# Editing a minibinder against a DegP-like PDZ domain

The starting design is a 73-residue minibinder with no reliably predicted position on its target, the PDZ domain of a probable periplasmic DegP-like serine endoprotease from *Hahella chejuensis*. All structures and effects on binding here are computed estimates, not measurements.

Target sequence: LKDTGAVKRGWLGVLIQEVNKDLAESFNLNKPRGALVAQVMKGSPADKAGLQPGDVIVSYNGNEIGLSSELPHLVGRTSPGQKASMKVVRRG

Starting design: MYIVTVRGRSFRFETEEEAEELVEEVFEAGLNALVSEGDESYVYVNPYEDEDYDEEEVEEALEDFEERYPVAP

Backbone model:
């Protein structure tokens, strides 16, 4: 495998999944949207911030998340030193 | 009511603006924060996270926050 040349990028340390219609209804979302957190890597930014498996990330820095694939792009484009805020829906 | 949690320490605020003041200081210290409002949570994270945090320095920062901000029970 070839390694990729990479610049430092923002990362959260989560594995995400699409939010399908059934999941959206379970979280009372008006439509399938957001990124479901499937796993949180120990010691990652997400872990230290208290994100948990089962959370649905619905916005990142004020940008509504439609498809889960949008989240990695938003995170990776965050400037070094820039704060990131995420709105999370959590079933309790 | 907003609750900001940093490394297991919780702080209680009446408004989002007050909670964001602590979050800004938390980020300046290189730490992450979770802000809870009812059933919704707002996660504030530095995606470039500190790479060489000294846990003793973190504890001192948390104690300083506890002296200056309302601590949740």
């Amino acid at each position: 495998l070839k390694d990729t040349g990479a610049v430092k990028r923002g990362w959260l340390g989560v594995l995400i999944q699409e939010v399908n219609k059934d999941l959206a209804e379970s979280f009372n979302l008006n439509k399938p949207r957001g990124a479901l957190v499937a796993q949180v890597m120990k010691g990652s930014p997400a872990d230290k911030a208290g994100l948990q498996p089962g959370d649905v990330i619905v916005s990142y820095n004020g940008n509504e998340i439609g498809l889960s694939s949008e989240l990695p792009h938003l995170v990776g484009r965050t400037s070094p030193g820039q704060k990131a805020s995420m709105k999370v829906v959590r079933r309790g | 009511m907003y609750i900001v949690t940093v490394r297991g320490r919780s702080f209680r605020f009446e408004t989002e603006e007050e909670a964001e003041e602590l979050v800004e200081e938390v980020f300046e210290a290189g730490l992450n924060a979770l802000v809870s409002e009812g059933d919704e949570s707002y996660v504030y994270v530095n995606p470039y996270e500190d790479e060489d945090y000294d846990e003793e320095e973190v504890e001192e920062a948390l104690e300083d926050f506890e002296e200056r901000y309302p601590v949740a029970p």

Each trial edits the parent, the best design so far. Edited positions always belong to the binder, and target residues are identified as such.

## Trial 1: L34→M, S41→A

The expectation is that L34→M with S41→A strengthens binding. A defined pose appears: M34 rests against target G50 and R90, and A41 forms a backbone hydrogen bond with target V88. Neither edit can be credited alone, and both are carried forward.

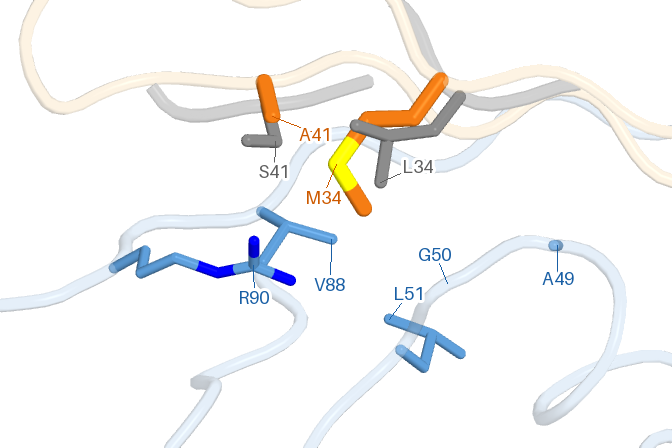
L34→M and S41→A near target G50, V88 and R90, with old side chains gray, new ones orange and target residues blue. These views use one predicted model apiece and draw its polar contacts as dashes; a bond that most other predictions lack is treated as absent in the text.

## Trial 2: F27→W, A33→S, A41→W, V43→A

These edits in the binder strengthen predicted binding. W41 keeps the backbone bond and covers target V88 and R90, while W27 reaches target Q82 as well as K83. The broad rings plausibly outweigh lost contacts, including those of position 43 with target A49 and L51. Position 33 remains marginal. This variant becomes the parent.

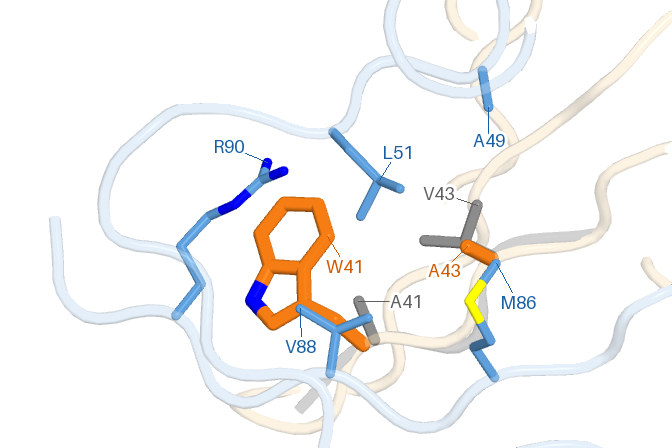
V43→A and A41→W beside target M86, V88 and R90.

## Trial 3: V26→A, E49→L, E51→D, A61→I

Relative to the parent, this set makes a better predicted binder. L49 gives up a salt bridge to target K48 but lies against target P45 and K48. Position 51 switches its salt bridge from target K8 to K48, so the loop apparently gains nonpolar contact while keeping that lysine paired. Positions 26 and 61 make no lasting target contact. All four edits are retained.

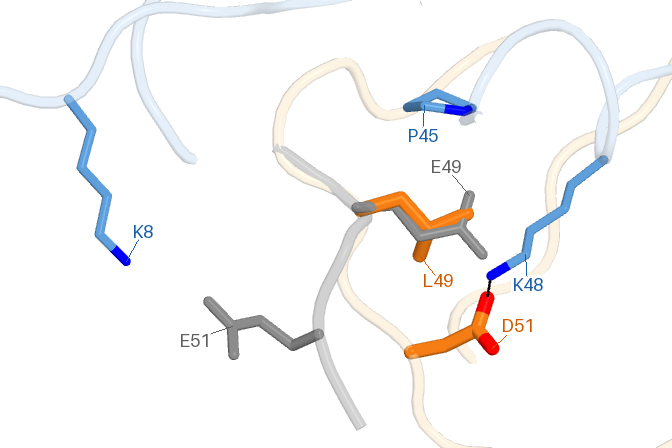
E49→L and E51→D with target K8, P45 and K48.

## Trial 4: N32→F, W41→I

If N32→F and W41→I were made, binding would probably be severely compromised. F32 touches more residues but loses asparagine's hydrogen bond to the backbone of target P45, perhaps leaving a polar group unsatisfied. I41 keeps tryptophan's partners. The parent stays.

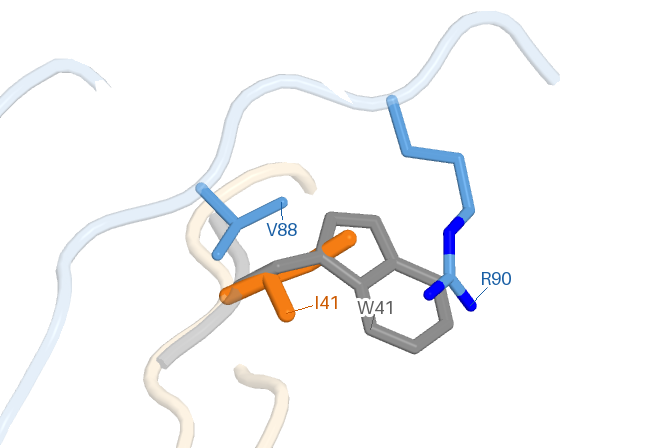
W41→I beside target V88 and R90.

## Trial 5: W27→F, M34→L, W41→S, P47→V

What these edits do to predicted binding is weaken it greatly. The pose shifts, V47 loses proline's backbone bond to target W11, and binder Y48 leaves target K8 and R9. L34 and S41 only graze the surface, and F27 loses target Q82. No single cause is isolated, and the parent stands.

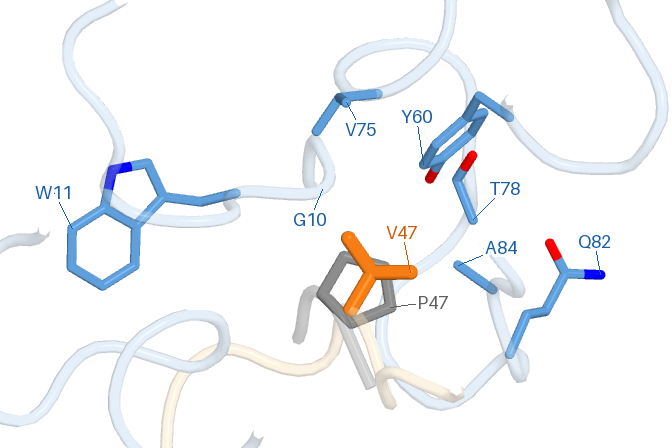
P47→V near target G10, W11, T78 and A84.

## Trial 6: S33→A, L49→E, D51→E, D52→E

For binding, this combination is predicted to be detrimental. E49 takes over the salt bridge to target K48, E51 disengages, and leucine's contact with target P45 disappears. Positions 33 and 52 stay peripheral. Dividing nonpolar and charged roles between L49 and D51 seems preferable, and the parent is kept.

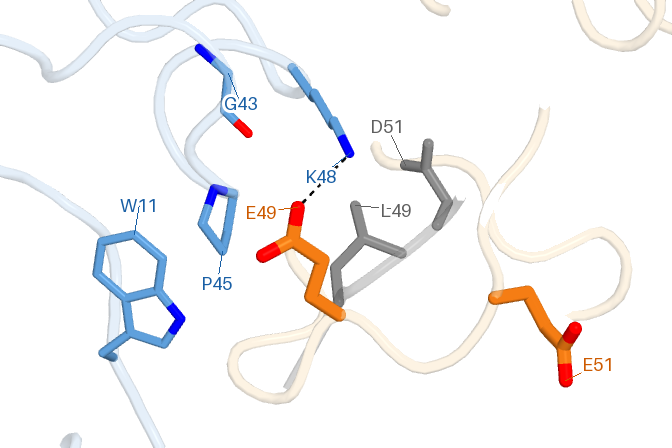
L49→E and D51→E near target P45 and K48.

## Trial 7: W27→F, Y44→W

The likely result is that W27→F with Y44→W weakens binding. The smaller F27 keeps target K83 but loses Q82, while W44 finds no partners beyond target K83 and S85. Binder L49 also loses its contacts. Neither edit is kept.

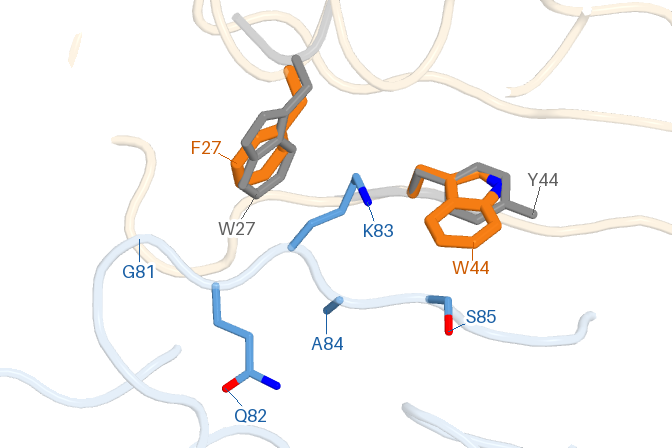
Y44→W and W27→F beside target Q82, K83 and S85.

## Trial 8: V45→Y, P47→M

V45→Y and P47→M in the binder sharply weaken modelled binding. Y45 additionally reaches target A49 and L51, but M47 loses the backbone bond to target W11 and the pose shifts. The added bulk may displace the loop, since binder Y48 leaves target K8 and R9. The parent remains.

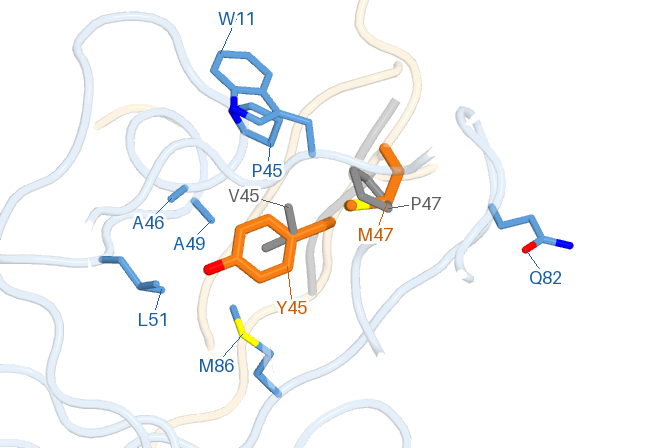
P47→M and V45→Y among target W11, P45, A49 and M86.

## Trial 9: R7→T, Y42→F, A43→L, N46→H

Relative to the parent, these edits make a much poorer predicted binder and are dropped. T7 scarcely reaches target K48, which arginine lay against. L43 adds target A49 and V88 while binder M34 loses target A49 and L51, suggesting competition for space. Contacts at 42 and 46 are unchanged.

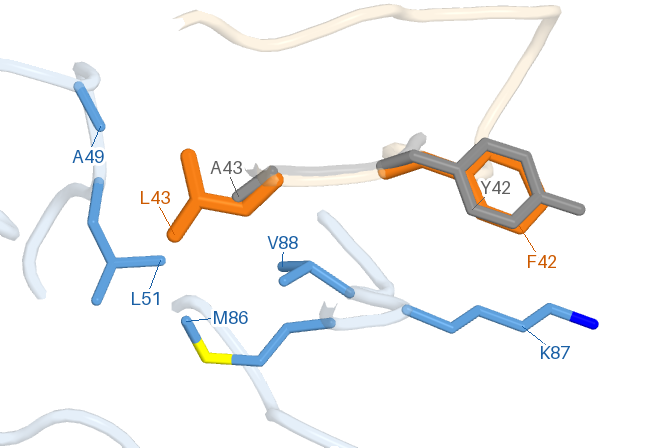
A43→L and Y42→F beside target A49, L51, M86 and K87.

## Trial 10: R7→N, M34→Y, Y42→R, P47→G

If these edits were made, binding would probably be badly impaired, so the parent stays. No dependable pose emerges, leaving no contacts to explain the loss. Glycine may loosen a loop that proline holds against target G10 and W11.

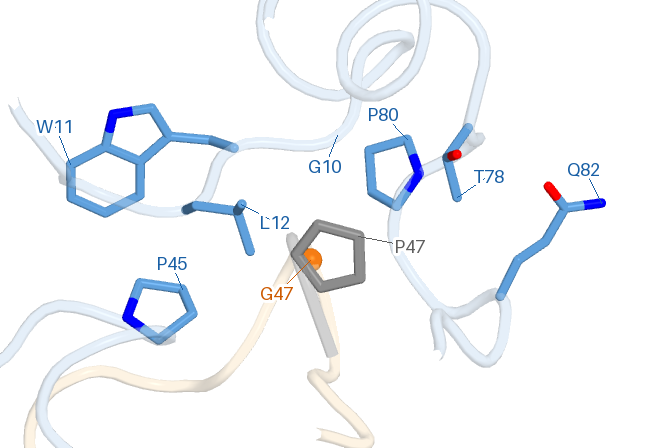
P47→G with target G10, W11 and T78.

## Trial 11: W27→M, N32→L, A43→T, P47→S

What this set does to expected binding is weaken it drastically, and it is discarded. The binder cannot be placed reliably, so explanations are tentative: leucine cannot reproduce asparagine's side-chain hydrogen bond to target P45, and serine lacks proline's rigidity.

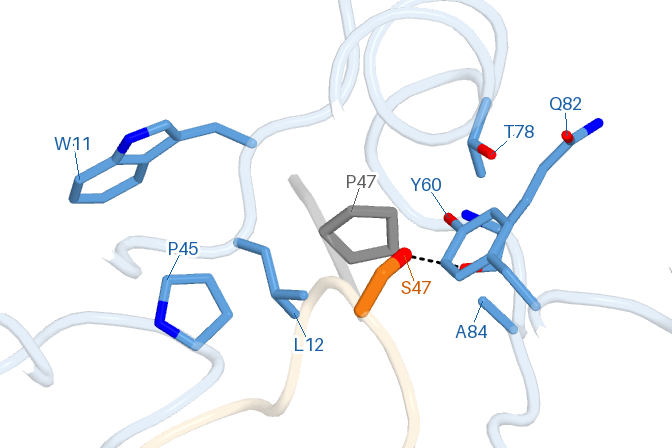
P47→S with target W11, T78 and A84.

## Trial 12: W41→G, A43→L, Y44→S, L49→E

For modelled binding, these edits are detrimental. G41 retains the backbone bond but has no side chain to cover target V88 and R90. S44 loses target S85, E49 finds no stable partner, and L43 again gains contacts as binder M34 loses them. The parent is unchanged.

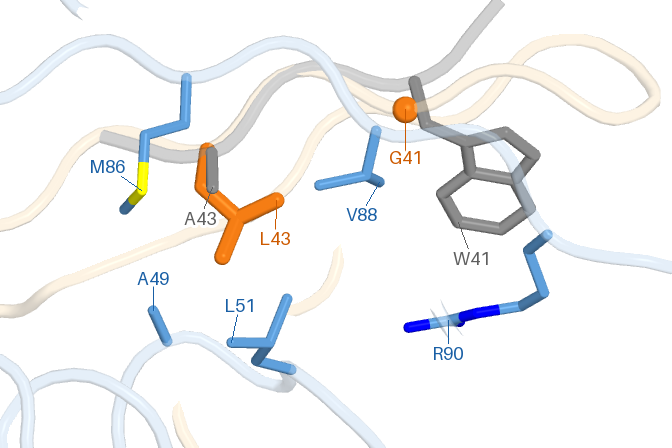
A43→L and W41→G near target L51, M86, V88 and R90.

## Trial 13: M34→Y, W41→T, P47→A, D51→E

The prediction is that this combination greatly weakens binding, so it is set aside. Every edit replaces an interface residue, including the partners of target W11 and K48. Without a trustworthy pose, the loss cannot be apportioned.

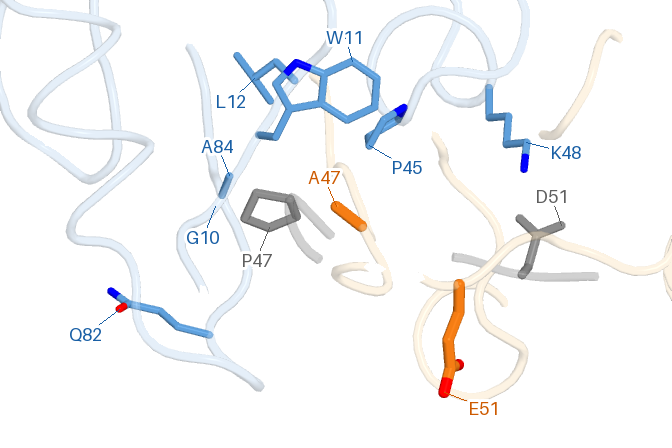
P47→A and D51→E, laid onto the parent's pose, near target W11 and K48.

## Trial 14: M34→K, W41→I

M34→K and W41→I in the binder weaken predicted binding and are not adopted. K34 abandons methionine's contacts with target A49, G50 and L51 and brings a like charge near target R90, probably causing repulsion. I41 keeps its partners. The milder loss than in trial 4, which shares W41→I, suggests that N32→F contributes there.

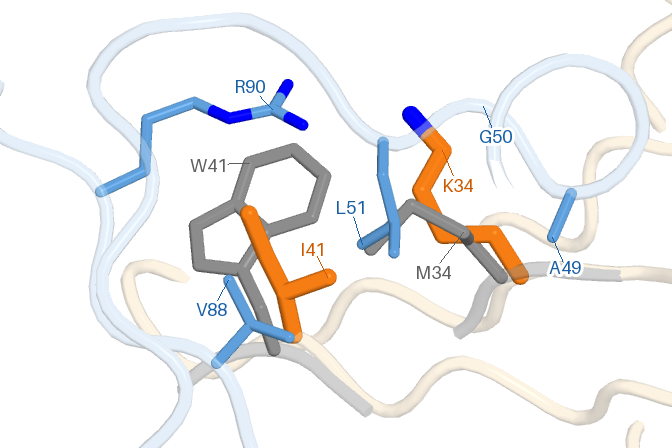
W41→I and M34→K near target G50, V88 and R90.

## Trial 15: W27→F, W41→G

Relative to the parent, W27→F with W41→G makes a poorer predicted binder. Side-chain contacts with target Q82, V88 and R90 are lost at these positions, although the backbone bond to V88 survives. The tryptophan surfaces apparently add something beyond strand pairing. The parent holds.

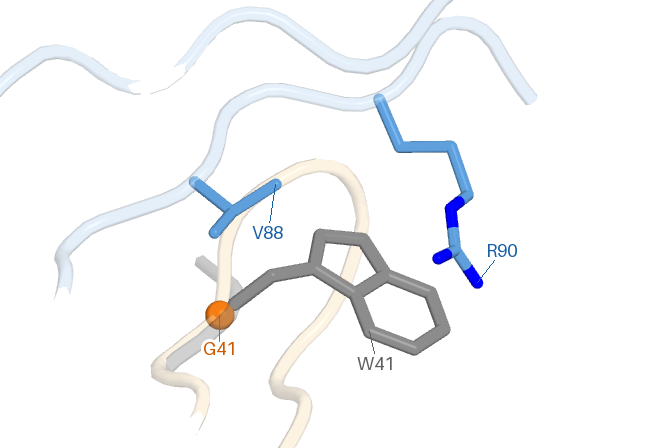
W41→G beside target V88 and R90.

## Trial 16: W41→I, A43→L, Y44→E, P47→L

If this set were introduced, binding would probably be compromised, so the parent is retained. E44 hydrogen-bonds to target S85 but leaves K83, I41 keeps its partners, and L43 again accompanies lost binder M34 contacts. L47 preserves the backbone bond to target W11 and adds target L12 and V75, perhaps explaining why this variant suffers less than others lacking P47.

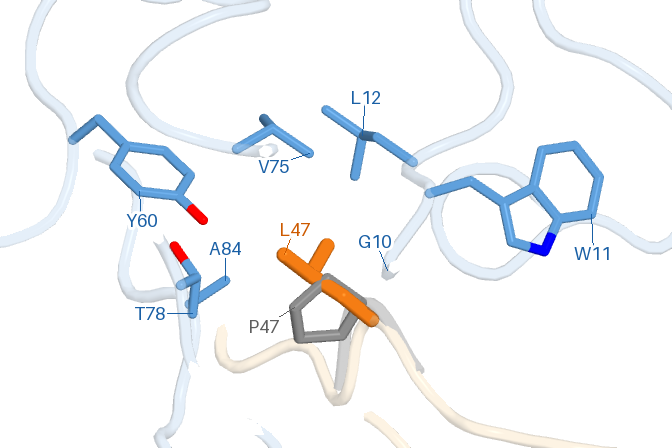
P47→L among target W11, L12, V75 and T78.

## Trial 17: Y48→D, L49→V

What Y48→D and L49→V do to computed binding is weaken it severely. Y48 spans target K8–G10 and T78–P80, hydrogen-bonding to the backbones of G10 and T78, whereas D48 touches only P80. V49 loses target K48 and merely brushes P45. Both replacements appear too short, and neither is kept.

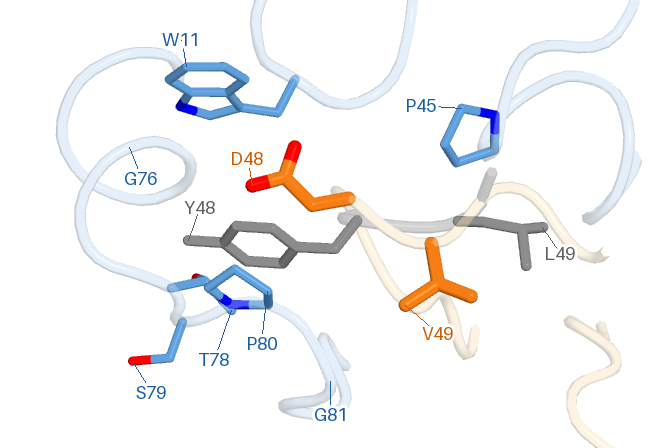
Y48→D and L49→V near target P45, T78 and P80.

## Trial 18: R7→D, N32→I, V45→Y, Y48→S

For binding, these edits are predicted to be highly detrimental, and the parent stays. No credible pose remains to show why. Removing the N32 amide and Y48 ring, enlarging position 45 and reversing the charge at 7 could each contribute.

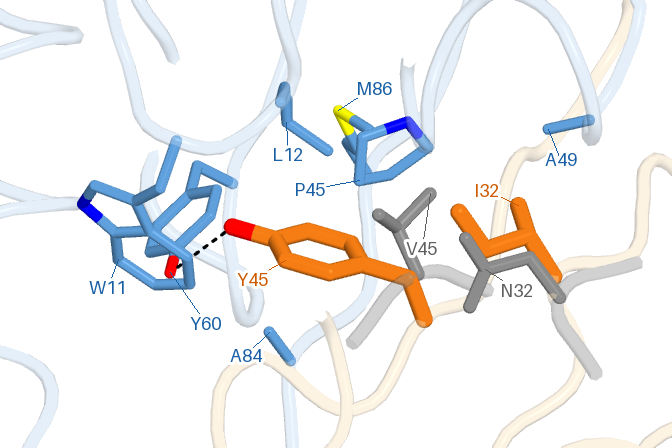
V45→Y and N32→I with target L12, P45, A49 and M86.

## The resulting design

The best design comes from trial 3 and combines the edits of the first three trials. It has a confidently modelled interface and is predicted to bind far better than the start.

Final sequence: MYIVTVRGRSFRFETEEEAEELVEEAWEAGLNSMVSEGDEWYAYVNPYLDDDYDEEEVEEILEDFEERYPVAP

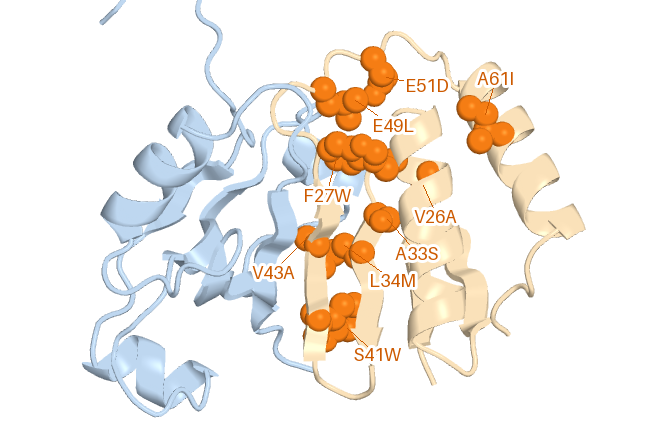
The final complex, with the target pale blue, the binder pale orange and side chains that differ from the start as orange spheres.

## What the target wants from a binder

The predictions favor a binder strand whose positions 41, 43 and 45 pair with the backbones of target V88, M86 and A84. Tryptophan suits 41, while compact alanine and valine suit 43 and 45. In the following loop, P47 bonds to target W11, aromatic Y48 bridges two target loops, and nonpolar L49 and acidic D51 share target K48. Around these, the favored residues are a broad ring at 27, a hydrogen-bonding asparagine at 32 and a flexible, uncharged methionine at 34.

Because edits come in groups, these preferences are inferences. The predictions argue against replacing P47, shrinking Y48 or the tryptophans, enlarging 43 or 45, making 32 nonpolar, and placing positive charge at 34 near target R90. Extra contacts seem to offer little when they displace a neighbor or cost a hydrogen bond to the target's backbone.